Single and paired edits to a nanobody against a DUF4878 domain-containing protein

Target, a DUF4878 domain-containing protein from Bacillaceae: MAILCVLAAWFVHSISKSEQEQVIDKFYKSEQEGDFGSSWNLFHSSMKDRFSKNAYVTERSHIYMGHFGVQTFDYEIGNMKKIDDWQNPGTSQKETVYQTEVKLLFKSKFGTFSILQKVYVVKEKEKWVVLWEYENR
Starting design, a nanobody, numbered straight along the chain: QVQLVESGGGLVQAGGSLRLSCAASRSTSSLIVMGWYRQAPGKQRELVADINDGGSTDYADSVKGRFTIARDNAKNTAYLQMNSLKPEDTAVYYCNAVDTKRNLGSLWGQGTQVTVSS

Predicted starting complex, target first:
Amino acid sequence: MAILCVLAAWFVHSISKSEQEQVIDKFYKSEQEGDFGSSWNLFHSSMKDRFSKNAYVTERSHIYMGHFGVQTFDYEIGNMKKIDDWQNPGTSQKETVYQTEVKLLFKSKFGTFSILQKVYVVKEKEKWVVLWEYENR
Amino acid sequence: QVQLVESGGGLVQAGGSLRLSCAASRSTSSLIVMGWYRQAPGKQRELVADINDGGSTDYADSVKGRFTIARDNAKNTAYLQMNSLKPEDTAVYYCNAVDTKRNLGSLWGQGTQVTVSS
């Protein structure tokens, strides 16, 4: 019994995703399903200020269905990189964030292609949220 | 920031030609798709032509055989050659690009008027 409990805990720990990876996975899963409202809800507040939910849903649909001619895509989340002392563009405070690259694969009207997207996971009001764009200097 | 600047619109007689240009303001952008949309008064904006960074193209049925899209990746510039223009081509033409460095963000130009007189 104790040996099986230790092996089960080790197995679960070995396959579990970090909270940061889980939020990225939820974001891109929603995008993959065309549920751009749910993915928008996972954005950092600065992204929400940049795009209203309705504008985001409309534009994302246009990019995928219009520009790429696809209803869905495949994605792979890369290794997470911890960044200490990251400067939040909206404040002078520094914080720890996580960064990854997500590979998107599109079987588009132009043929199959892939894109690497740089994605940050940032803690905001006790929740991990997605931040796509790093503010330009 | 990346901005799209359109040029080449104007007034032309039916059967005439125009060449539209759209230049991105920074060479470091990765614009996977550039293209042209148009909007006539009272109508929805519609795709005219687009082109990916590998040179593959797509055209609306209404312009096939008359319009040609090309791009110069070194200059981040797209060109739309419009031949055999018809009054039905009258619209505001908007350049659009999809930028991979902005997580597939869409960039739109301000638009250029094309008017084809009968």

No binding has been measured for anything below: the structures and the effects of every edit are computed predictions.

The starting design is the first baseline. What happens with G to N at position 105, in CDR3?

Result: the variant is predicted to bind more tightly than the baseline, so N105 is carried forward. G105 has no steady contact with the target, while N105 rests against the target's F51. Nearby, the binder's W108 gains a hydrogen bond to the target's E59. A likely reason is that asparagine offers a side chain where glycine has none.

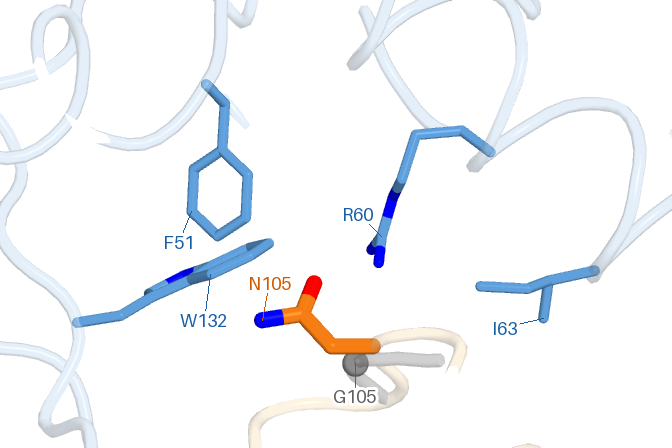
G to N at position 105, with the old side chain in gray, the new one in orange and the target's F51, R60, I63 and W132 in blue. Each close-up shows one of several predicted models, with close polar atoms joined by dashes; the description keeps to bonds found in a majority of the models.

With N105 in the baseline, what does I to N at position 32, in CDR1, do?

Result: it is predicted to bind far more weakly, and I32 stays. I32 lies against the target's F68 and F113; N32 keeps only a faint touch on either. The binder's D50 also loses its hydrogen bond to the target's H67. The probable cause is polarity: asparagine is a poor match for two greasy aromatic rings.

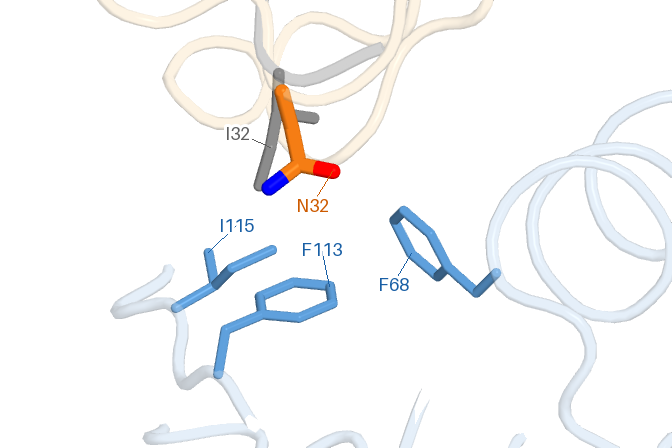
I to N at position 32, beside the target's F68, F113 and I115.

If polarity is changed less and size more, how does I to Y at position 32 fare?

Result: this variant, too, is predicted to bind more weakly, though the drop is smaller than with asparagine. The baseline keeps I32. Y32 still meets the target's F68 and F113, so the loss isn't visible at the position itself. Elsewhere, the binder's L47 leaves the target's G66, D50 leaves H67, and N103 loses a backbone hydrogen bond to Q117. Tyrosine's extra bulk may disturb these neighbors.

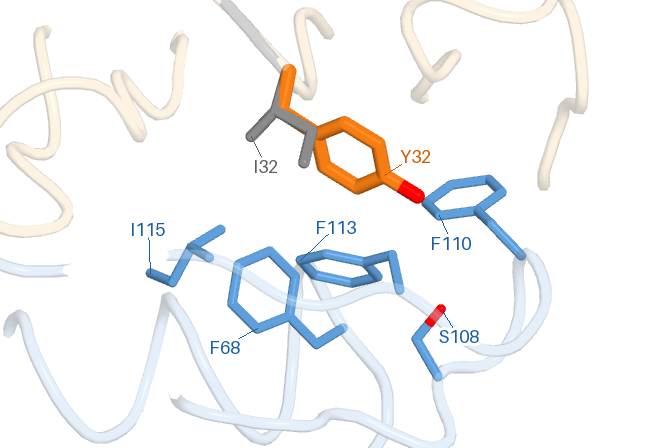
I to Y at position 32, with the target's F68, S108, F110, F113 and I115.

What follows from two edits together, D to L at position 50 in CDR2 and R to M at position 102 in CDR3?

Result: the pair is predicted to bind far more weakly and is dropped. In the baseline, D50 forms a salt bridge with the target's K109, hydrogen-bonds to H67 and touches F110, whereas R102 only grazes E135 and R137. The model can't place the edited binder reliably, so its new contacts can't be read. Leucine has no charge to offer K109, which may matter, but the two edits aren't separated.

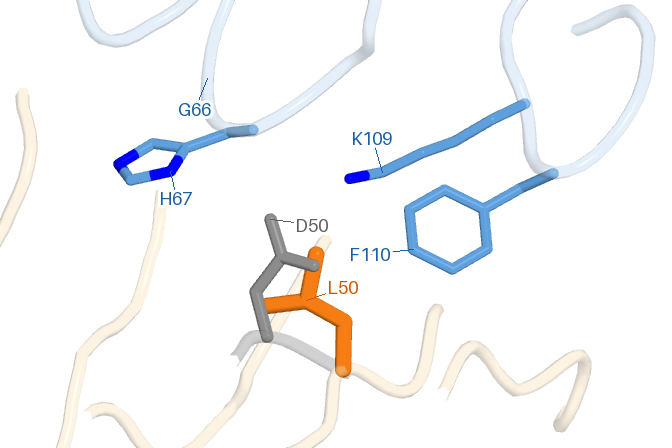
D to L at position 50, near the target's G66, H67, K109 and F110.

Can a larger, aromatic side chain help in CDR2, through N to H at position 52?

Result: no, the variant is predicted to bind more weakly, and N52 remains. H52 keeps N52's contact with the target's F110 and adds F113. Against that, the binder's D58 loses F110, D50 loses H67 and L47 loses G66. The larger ring may gain its contact at the expense of its neighbors.

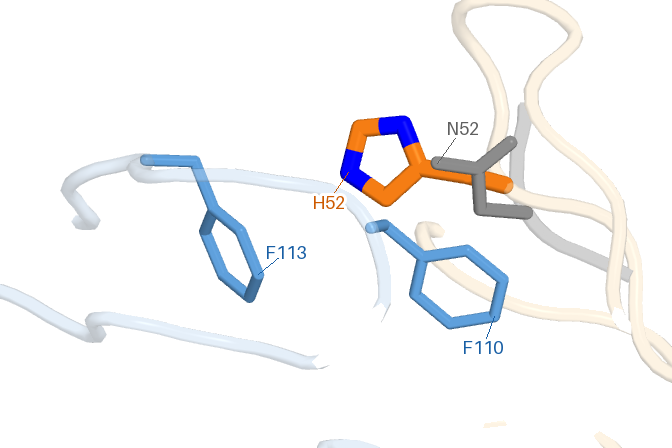
N to H at position 52, alongside the target's F110 and F113.

How much does one extra methyl group matter, in S to T at position 56, also in CDR2?

Result: enough that the variant is predicted to bind more weakly, leaving S56 in the baseline. Both side chains touch the target's F110. The visible losses lie elsewhere: D58 from F110, D50 from H67 and L47 from G66. The contacts don't show why so small a change would cause them.

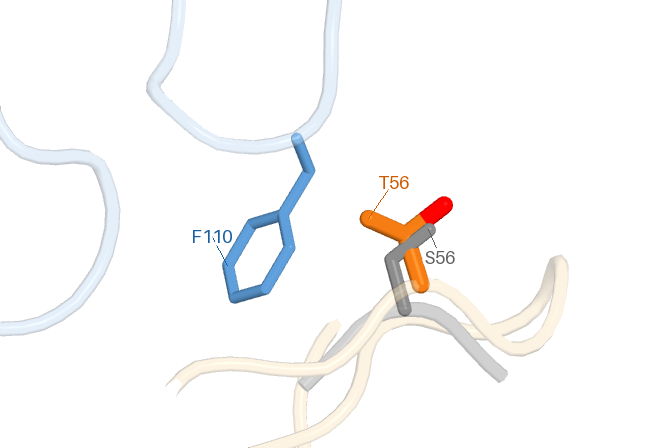
S to T at position 56, against the target's F110.

What do T to A at position 57 in CDR2 and S to L at position 106 in CDR3 do together?

Result: the pair is predicted to bind more tightly, and both edits join the baseline. S106 hydrogen-bonds to the target's E59; L106 gives that up and lies against E59, H62 and I63. Position 57 has only a slight touch on F110 before and after. Greasy contact with I63 plausibly helps, but no variant tests either edit alone, so the credit stays shared.

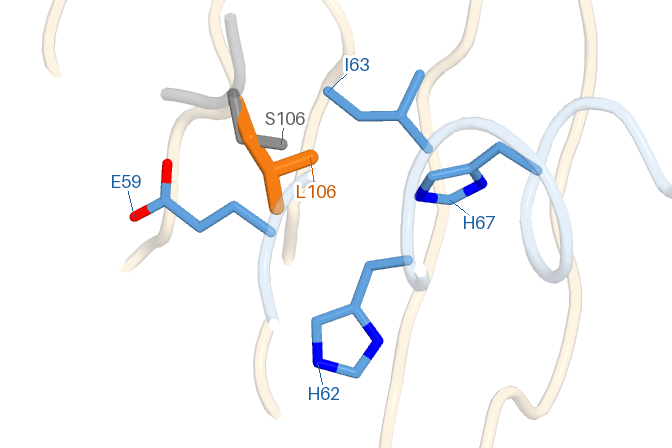
S to L at position 106, with the target's E59, H62, I63 and H67.

The baseline now carries N105, A57 and L106. What does V to D at position 98, in CDR3, do to it?

Result: it is predicted to bind far more weakly, so V98 stays. D98 still reaches the target's I63, H67 and F68, and even adds a hydrogen bond to H67. That bond doesn't rescue the variant, probably because a charged group now sits against greasy I63 and F68. D50 also loses its own hydrogen bond to H67.

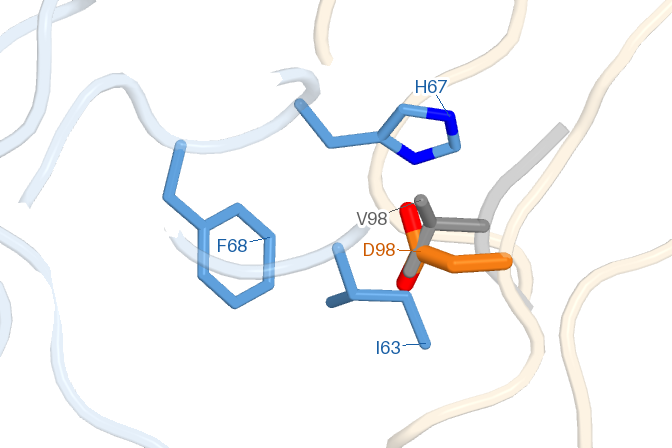
V to D at position 98, by the target's I63, H67 and F68.

Does the baseline respond to V to I at position 33 in CDR1 combined with S to A at position 56?

Result: hardly; the variant is predicted to bind about as tightly as the baseline, which is kept unchanged. I33 meets the same target residues as V33 (H67, F68 and F110), and A56 still touches F110. Isoleucine is as greasy as valine and only slightly larger, which fits the lack of change.

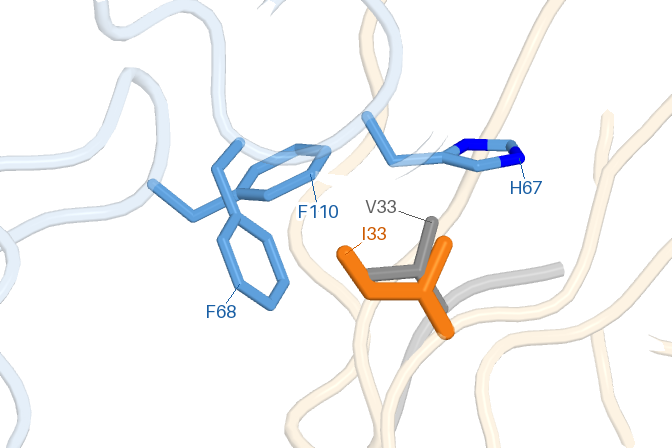
V to I at position 33, facing the target's H67, F68 and F110.

What if S to G at position 56 is paired with A to V at position 57?

Result: the pair is predicted to bind far more weakly, and the baseline stands. G56 loses most of S56's contact with the target's F110, as expected of a residue with no side chain. V57 touches F110 as faintly as A57 did. D50 also loses contact with H67, and L47 with G66. Which edit does the harm can't be told.

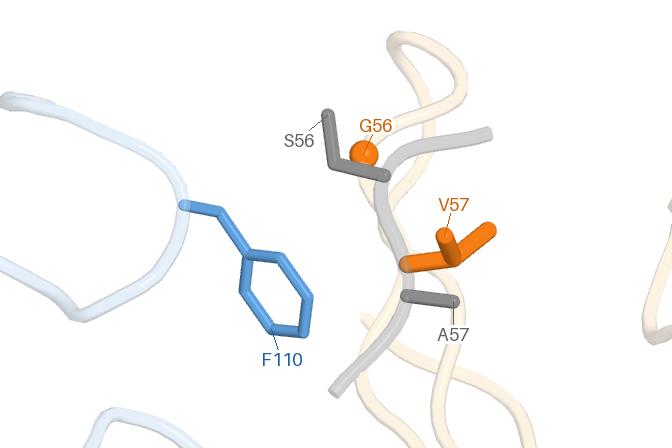
S to G at position 56 and A to V at position 57, near the target's F110.

How does the baseline take D to N at position 58 in CDR2 along with L to S at position 106, which restores the starting residue there?

Result: it is predicted to bind more weakly, and neither edit is kept. D58 has a salt bridge with the target's K109 and touches F110; N58 only touches K109. S106 regains the hydrogen bond to E59 but leaves H62 and I63. Lost charge and lost greasy contact could each contribute.

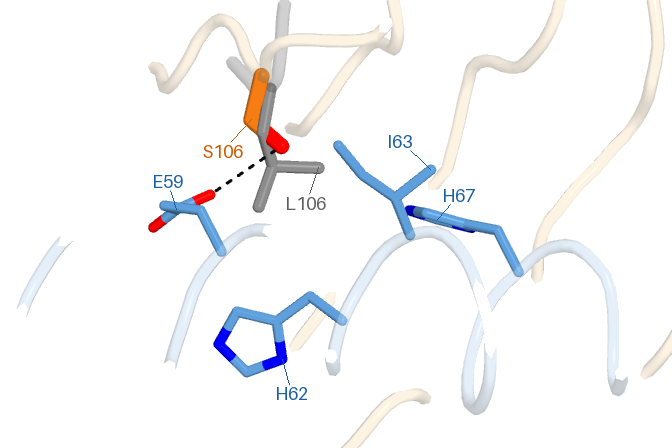
L to S at position 106, with the target's E59, H62, I63 and H67.

Does a longer polar side chain pay off, in S to Q at position 56?

Result: the variant is predicted to bind about as tightly as before, so S56 is retained. Q56 keeps the contact with the target's F110 and adds a hydrogen bond to that residue's backbone. The added bond brings no predicted gain, and the contacts don't say why.

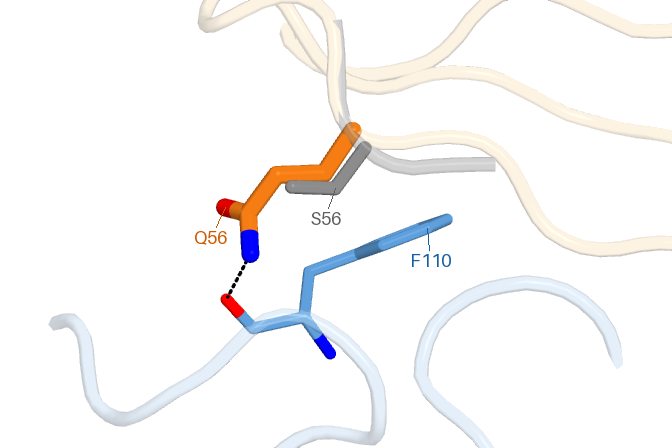
S to Q at position 56, at the target's F110.

What comes of V to T at position 33 together with D to T at position 58?

Result: the pair is predicted to bind far more weakly, and the baseline is unchanged. T33 gains a hydrogen bond to the target's H67 and still touches F68 and F110. T58 touches K109 and F110 but has no charge for a salt bridge, the likeliest single loss. D50 also loses H67 altogether.

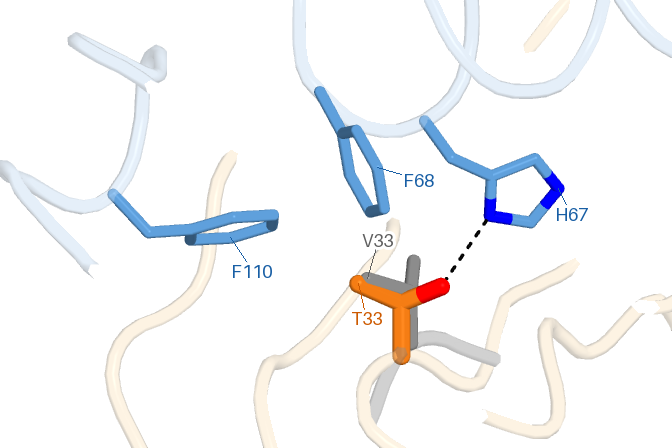
V to T at position 33, beside the target's H67, F68 and F110.

And D to L at position 58 with L to A at position 104, in CDR3?

Result: this variant is predicted to bind far more weakly and is set aside. L104 touches the target's I63, Y64, F68, F106 and I115, and its backbone hydrogen-bonds to R60. A104 retains only faint touches on R60 and I63, as its small side chain would suggest. L58 keeps its contacts with K109 and F110 but not the salt bridge. The two losses can't be weighed separately.

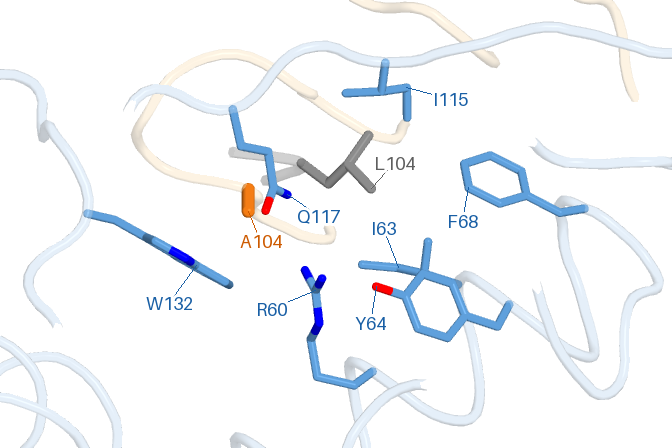
L to A at position 104, among the target's R60, I63, Y64, F68, I115, Q117 and W132.

Does I to Y at position 32 do better in the present baseline, alongside S to I at position 56?

Result: the pair is predicted to bind more weakly, and I32 and S56 stay. Y32 touches the target's F110 and F113 but loses F68, while I56 still meets F110. D58 lets go of F110, and N103 of Q117. Bulk at position 32 is again a possible cause, though the second edit clouds it.

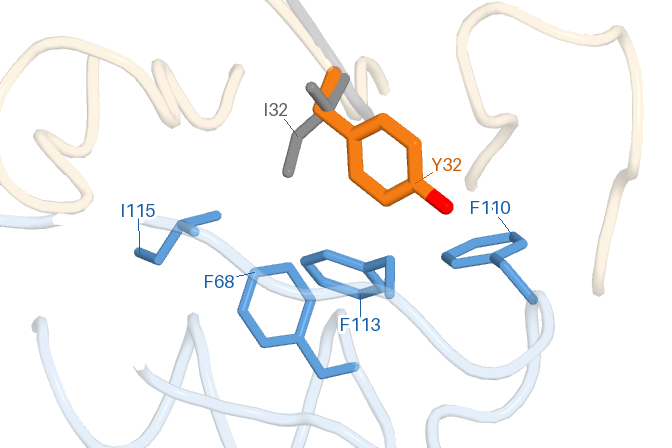
I to Y at position 32, with the target's F68, F110, F113 and I115.

The best design overall is therefore the start plus N105, A57 and L106, predicted to bind far more tightly than the starting design.

Final design: QVQLVESGGGLVQAGGSLRLSCAASRSTSSLIVMGWYRQAPGKQRELVADINDGGSADYADSVKGRFTIARDNAKNTAYLQMNSLKPEDTAVYYCNAVDTKRNLNLLWGQGTQVTVSS

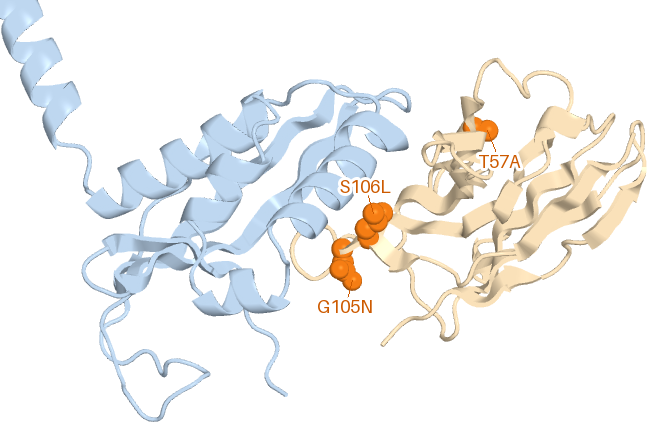
The whole final complex, with the target in pale blue, the binder in pale orange and the side chains that differ from the start as orange spheres.

What does this target want from a binder? The predictions favor greasy side chains against its patch of F68, F110, F113, I63 and I115. On the binder, I32, V33, V98 and L104 fill that role. Position 32 disfavors both asparagine and tyrosine, and position 98 disfavors aspartate. Isoleucine seems acceptable at 33. The cases against threonine at 33 and alanine at 104 rest on paired edits.

Around the target's K109, the predictions favor acids at binder positions 50 and 58. Every variant that removes either charge is predicted to be weaker, though each also carries a second edit. N52 is preferred to histidine.

At 56, serine and glutamine look equivalent, and alanine passes in a pair. Threonine is weaker, as are the pairs containing isoleucine or glycine, so size alone isn't the rule.

At 106, leucine looks better than serine in both comparisons, but neither isolates it. At 105, asparagine alone improves on glycine, although its contact with F51 is absent from the final model, so the reason remains open. Above all, the predictions advise against trading greasy contact or an acid near K109 for a single new hydrogen bond.